Client: The target is a bacterial PilZ domain-containing protein, possibly just one domain of it.

Target sequence: MEEKTPIKIYLTGAGGNVFVCSRCGLRKELDAKRIELARKGARIRCKCGEVYQLELRRCYRKEARLPARYKVEGKALAGDVLIEDISMSGVSFRLISEPKFKAGDILKLAFCLDDPKKTEIKLEAEVRHIAGNKVGAEFTDLYYHHKDLGFYLMP

Starting minibinder: NIEIIIKIIQTIKRIRRLRRQLRRYRRERRRLGRLEEPSGREIMEYYLVSVQIELAERRIREYEERLKKLIKKLQ

Structure prediction before any mutation:
């Protein structure tokens, strides 16, 4: 078997997706029919012969073990947590014990990625759920200016 | 109720911030999409910013629904 592994291209579920061939630069806007085929794992062949595997992803997620510090906005409450899961839209983390904050509280989080540069990330998240010492939070402000998180999360 | 009014103001401020950020991101996606010979990094940036636009639009809708519910509680 001498079959070439297709190059993966990740699409959003929203309209306006544009395919750009990495080999020849051809641009083609993908309509809803092609996006639905991508959900089923369809392949695209460019005129230049390069074959692509379409992947439909809404949100990249990555398992992590990232020490982080939090501060609760508007309260004199701070502490350390361990981030166990991070995505473009939120984080999951755990504390040593049950948190003293509650769902709806806004946290300022600071941590370093475990990339080679040890990139520093500071972001704001709203607590969405608490289960014992485990917490899920969603970013209140999408992380537009830190491309490093986006690249860190890409496969 | 003062607490409800504070939440309304906070929600409005977050919506305004997200809309400003969304405008910047849409502008950047247009710039990246016009490139004649984008690098591999620029192609990846185009897909990354597209995901972040979708997330921002979804979050704005969530905050707008939250705002409507808060305003009803004042009535």

What is the site like?

Consultant: Binder helix 2 lies across a largely hydrophobic surface that includes target V18, M88, L142, F151 and M154, and ends near charged E126, R128 and E138. Helix 1 meets target E124 and D141. All structures and outcomes here come from computation, not from experiment.

Client: What does the first trial, M44E/Q52E/L55A, do?

Consultant: It is predicted to bind more weakly, so the starting design stays. Binder M44 rests on target F151 and M154, while binder Q52 and L55 share target M88. The variant cannot be placed reliably, but adding acids and shortening a leucine plausibly spoils this hydrophobic fit.

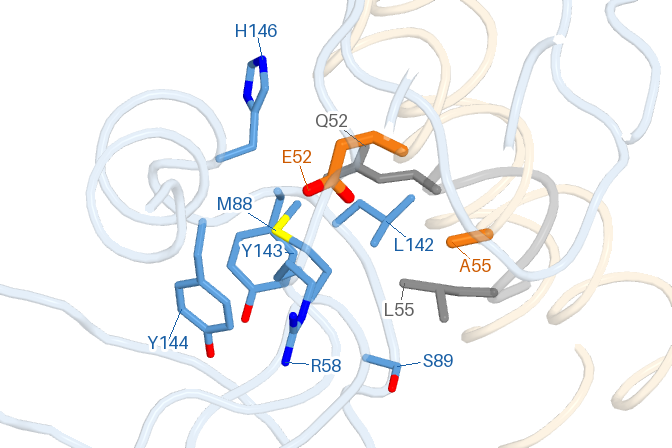
Q52E and L55A near target M88, S89 and L142, with old side chains gray, new ones orange and target residues blue. Only one of the repeated predictions is pictured each time, with dashes for its possible hydrogen bonds; the text goes by what most predictions agree on, which may be fewer bonds.

Client: And E54F?

Consultant: Predicted binding is tighter, making this the best design so far. The glutamate only grazes target T12 and A14, whereas phenylalanine lies against G15 and G16 in the same loop. Glycines leave their backbone exposed, which probably suits a flat ring.

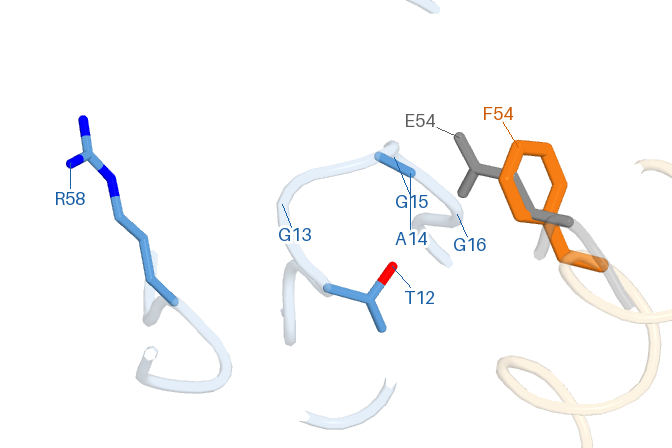
E54F beside the target loop from T12 to G16.

Client: What about E62R/R66M, further along helix 2?

Consultant: Predicted binding is about unchanged, and neither is kept. Binder position 62 switches its salt bridge from target R128 to E138, while binder R59 loses both its bridge to E138 and its repulsion with R128. M66 gives up the bridge to target E126. Gains and losses may cancel.

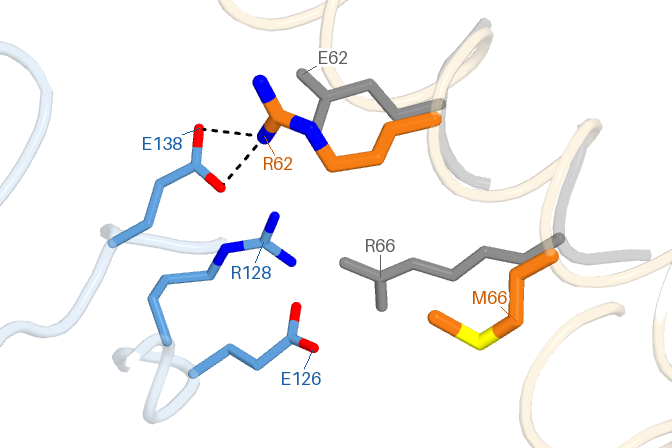
E62R/R66M with target E126, R128 and E138.

Client: How does E3I/R17Y/Y47S fare?

Consultant: It is predicted to bind more weakly and is dropped. Binder E3 has no lasting contact, but R17 pairs with target E124, and binder Y47 covers target Y10 and V18. Losing that charge or that ring could explain it, though the new arrangement is uncertain.

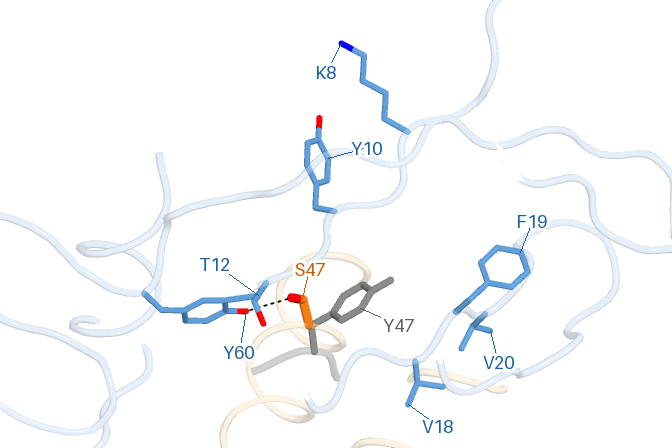
Y47S near target Y10, V18 and Y60.

Client: What happens with E45R/L48F?

Consultant: Far weaker binding is predicted, so both are discarded. Binder E45 sits against target K147 and F151, and binder L48 against target G150 and F151. No dependable structure emerges; arginine might repel the lysine, and phenylalanine might be too bulky so close to the target helix.

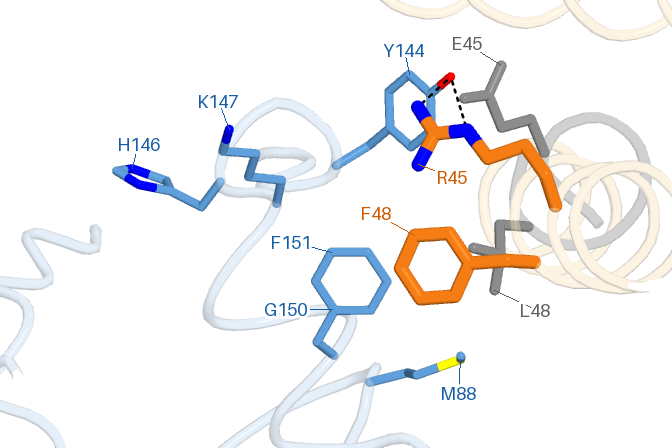
E45R/L48F facing target K147, G150 and F151.

Client: And Y25M/Q52L, one in each helix?

Consultant: This pair is predicted to bind more tightly and is carried forward. Binder M25 still touches target Y143, although the tyrosine's backbone hydrogen bonds are gone. Binder L52 meets target M88 and H146, where glutamine met L142 and H146. Leucine seems suited to that greasy patch, but neither mutation is isolated.

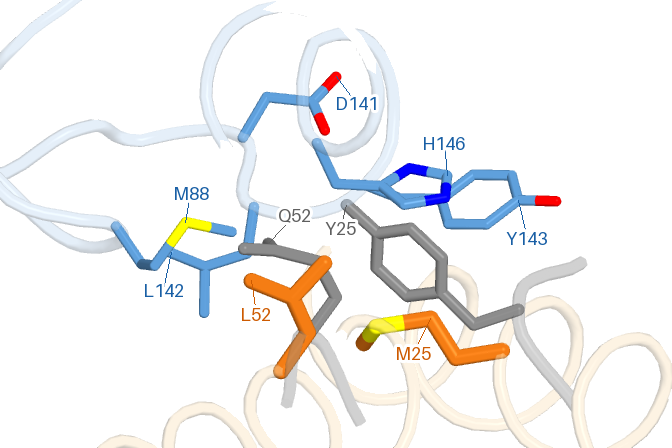
Y25M/Q52L with target M88, Y143 and H146.

Client: What does Y46W do?

Consultant: It makes no appreciable difference to predicted binding, so tyrosine stays. Binder Y46 contacts target V18, V20 and R27, while tryptophan keeps only V18. The contacts don't explain why that loss is tolerated.

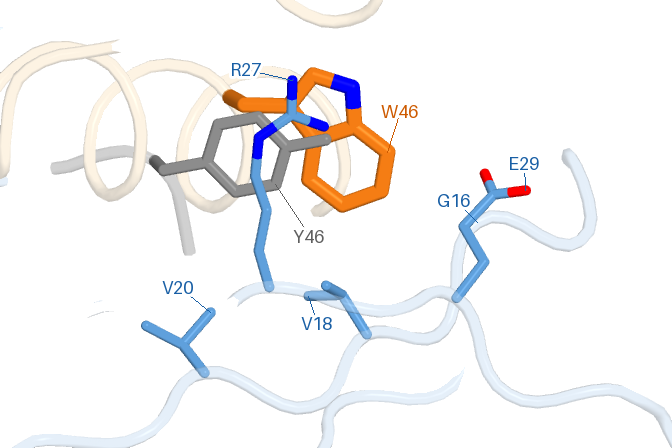
Y46W over target V18, V20 and R27.

Client: And R29D/Y46F?

Consultant: The prediction is weaker binding, and the pair is set aside. Binder R29 skims target V18, whereas aspartate holds no contact. Binder F46 keeps target V18 and V20 but loses R27, and binder F54 leaves target G15. Since tryptophan also loses R27 without penalty, that loss alone is an unlikely cause.

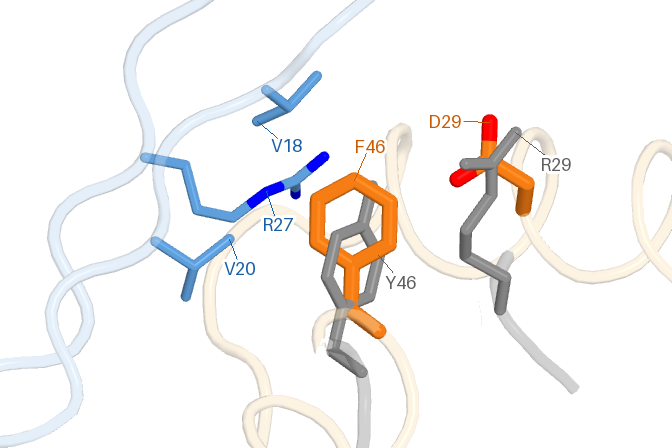
R29D/Y46F near target V18, V20 and R27.

Client: How about M44F/L52Y/A56V?

Consultant: It is predicted to bind more weakly, so none is kept. Binder F44 retains target F151 and M154, binder Y52 trades target H146 for L142 through Y144, and binder V56 settles onto target L142. Binder Q21 loses its hydrogen bond to that leucine's backbone. The added bulk may crowd the loop despite the extra contact.

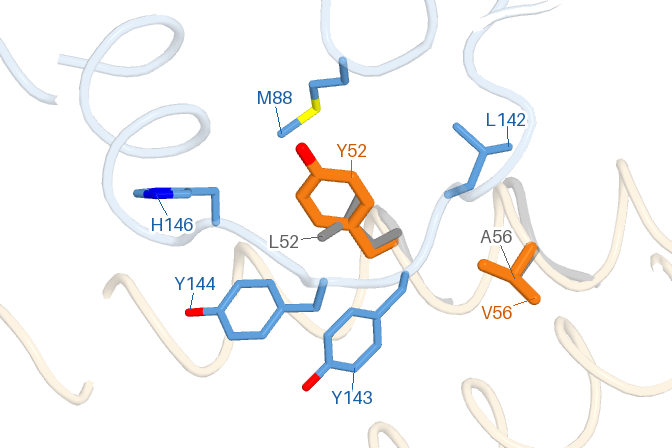
L52Y and A56V beside target M88, L142 and Y144.

Client: What comes of R41P/L55R?

Consultant: Predicted binding is far weaker, and the best design so far stands. Binder R41 leans on target F151, and binder L55 lightly touches target M88, S89 and L142. The variant's position is unresolved. Proline could disturb the start of helix 2, and arginine would bring charge into mostly nonpolar surroundings.

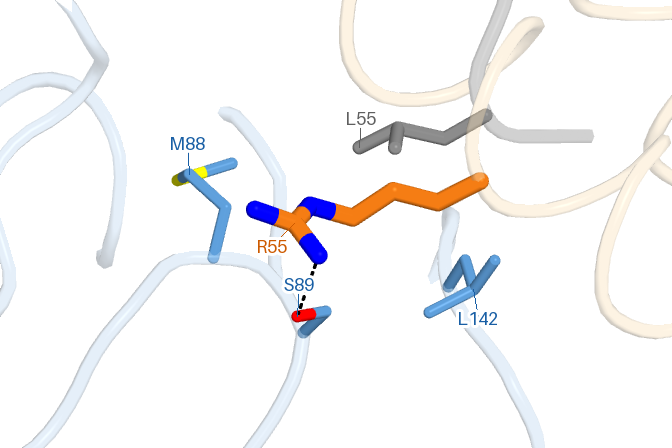
L55R among target M88, S89 and L142.

Client: And R29L/L48Q/R59Q?

Consultant: This one is predicted to bind more weakly and is dropped. Binder L29 makes no stable contact. Binder Q48 hydrogen-bonds to the target G150 backbone but loses leucine's contacts with target M88 and M154. Binder Q59 keeps the bond to the target F139 backbone but not the salt bridge to E138. The binder also shifts, and either loss could matter.

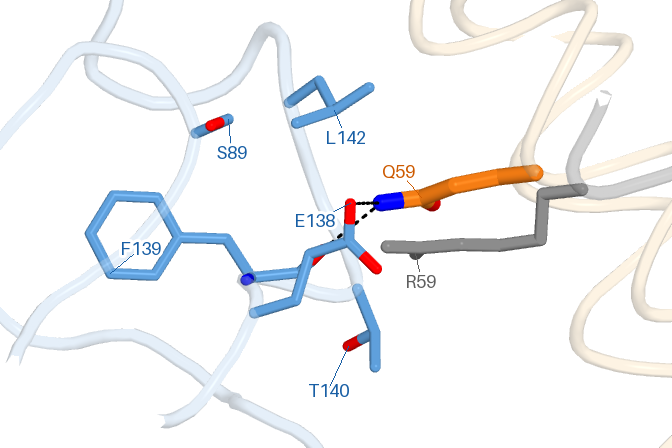
R59Q next to target E138 and F139.

Client: What about E45R/V51I?

Consultant: Weaker binding is predicted, so the pair is not adopted. Binder position 45 leaves target F151 and only brushes H146 and K147, where a positive charge may be unwelcome. Binder position 51 exchanges target Y60 for glancing contact with T12 and C59, and binder Y47 loses Y60 as well.

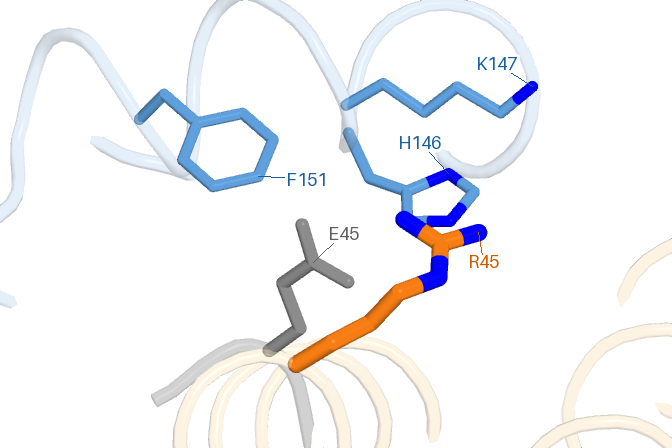
E45R by target H146, K147 and F151.

Client: What does R59Y do alone?

Consultant: It weakens predicted binding, and arginine stays. Tyrosine hydrogen-bonds to the target S89 backbone and touches L142, but these apparently cannot replace arginine's salt bridge to target E138 and its bond to the F139 backbone. Binder R17 also loses its bridge to target D141.

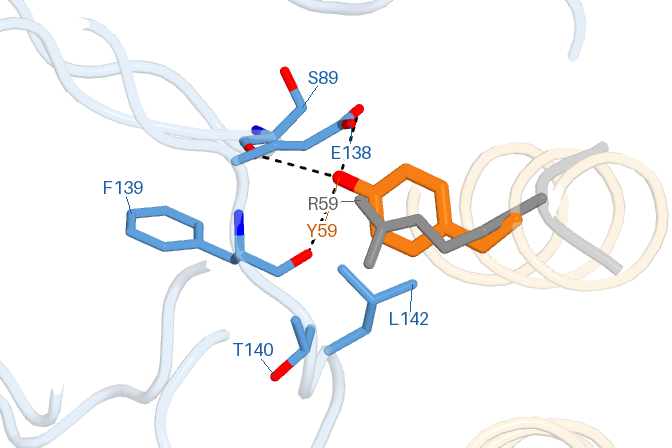
R59Y with target S89, E138, F139 and L142.

Client: And L52E/L55D?

Consultant: It is predicted to bind far more weakly and is rejected. Both binder leucines lie by target M88, with L52 also against target H146. There is no trustworthy placement for the variant, but burying acids here would probably strip away their water with little in return.

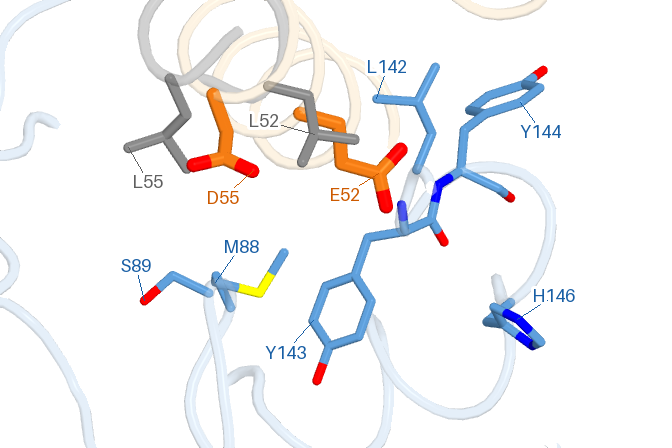
L52E/L55D near target M88, L142 and H146.

Client: How does Q21N/V51I/R58H fare?

Consultant: It is predicted to bind far more tightly and becomes the best design so far. Binder N21 stays against target Y143 and hydrogen-bonds to D141, where the longer glutamine bonded to the L142 backbone. Binder R14 trades its salt bridge with target E126 for ones with E73 and E124. Binder I51 loses target Y60, and position 58 has no steady partner before or after. Helix 1 may be better seated, but no single mutation can take the credit.

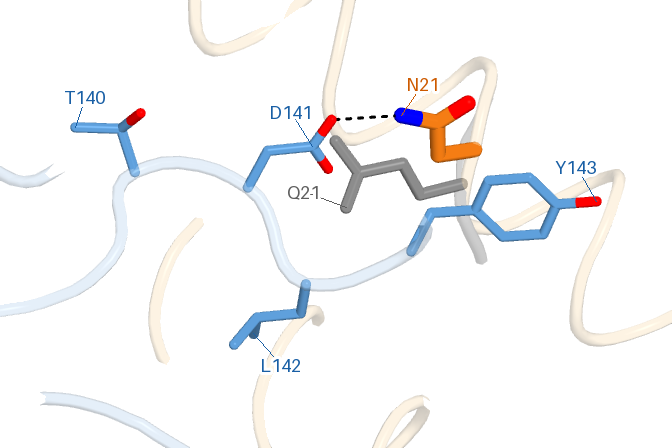
Q21N beside target D141, L142 and Y143.

Client: What about R41M/M44Y/L55V?

Consultant: Predicted binding weakens, so none is retained. Binder positions 41 and 44 both keep target F151, and the tyrosine adds a hydrogen bond to the target G150 backbone. However, binder V55 holds only target L142, where leucine also reached M88 and S89, and the binder moves. Valine may be too short.

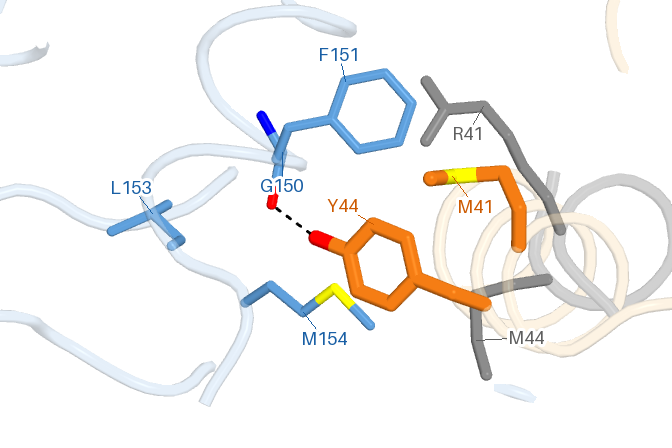
R41M and M44Y against target G150, F151 and M154.

Client: And R17V/Y47E?

Consultant: Far weaker binding is predicted, and both are discarded. Binder V17 still touches target D141 but loses arginine's salt bridges to E124 and D141 and its hydrogen bond to T140. Binder E47 keeps target M154 and swaps a hydrogen bond to the Y10 backbone for one to Y60. Both the lost charge pairing and an acid replacing a ring could contribute.

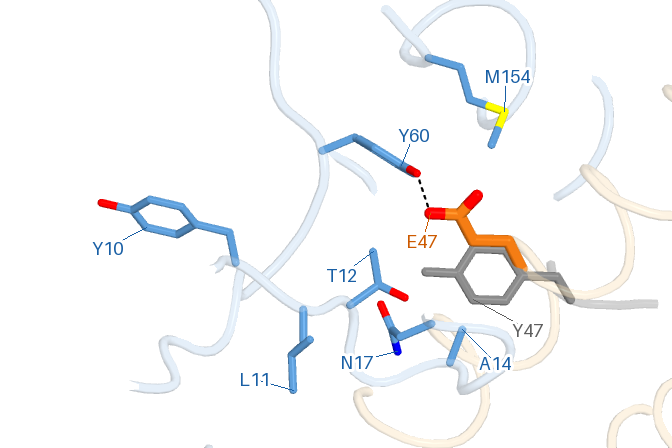
Y47E near target Y10, Y60 and M154.

Client: What does Q10G/M25L do?

Consultant: It is predicted to bind more tightly and is kept. Binder position 10 has no lasting target contact either way, binder L25 rests on target Y143 as methionine did, and binder R24 loses Y143. These contacts don't account for the gain.

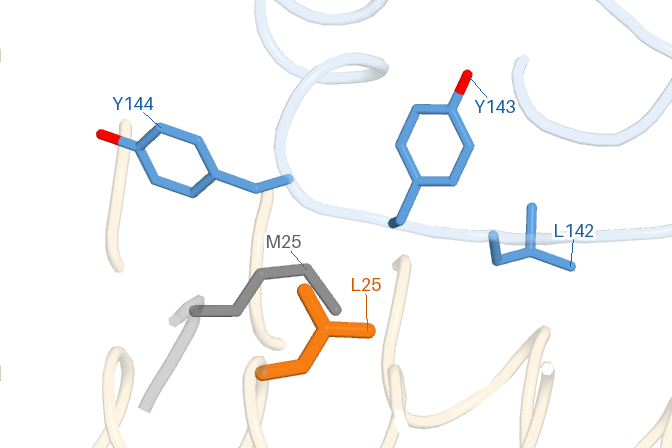
M25L with target L142, Y143 and Y144.

Client: Which design comes out best overall?

Consultant: That one, which carries Q10G/Q21N/Y25L/V51I/Q52L/E54F/R58H and is predicted to bind far more tightly than the start, with a confidently modelled interface.

Final sequence: NIEIIIKIIGTIKRIRRLRRNLRRLRRERRRLGRLEEPSGREIMEYYLVSILIFLAEHRIREYEERLKKLIKKLQ

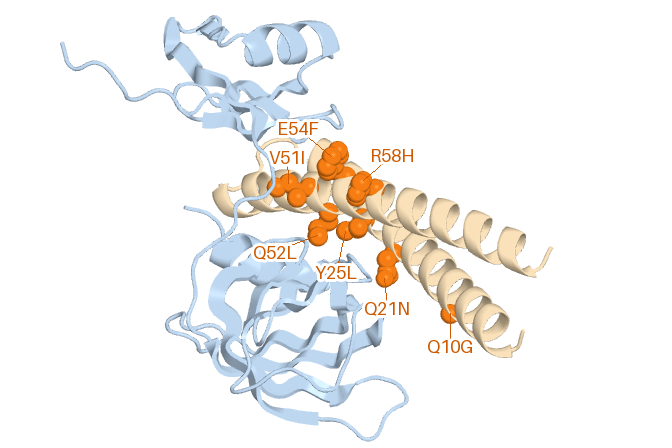
The final complex, with the target pale blue, the binder pale orange and side chains that differ from the start as orange spheres.

Client: So what does this target want from a binder?

Consultant: The predictions favor a hydrophobic face on helix 2: binder M44 and L48 on target F151 and M154, and binder L52 and L55 on target M88 and L142. Aromatic rings flank it at binder positions 46, 47 and 54. Single mutations support phenylalanine at 54, against the target's glycine-rich loop, and arginine at 59, paired with target E138.

On helix 1, they favor binder R14 and R17 facing the target acids E73, E124 and D141. Binder N21 bonding to target D141 and binder L25 on target Y143 also appear suitable, though each arrives with other mutations. There is some freedom at binder position 46, which accepts tryptophan, and at 62 and 66 when changed together.

The predictions argue against charges in the hydrophobic center, shorter side chains at binder position 55, large rings at 44, 48 or 52, arginine at 45 beside target K147, and giving up binder R17 and Y47. These warnings come from combined mutations, so each position's share remains an inference.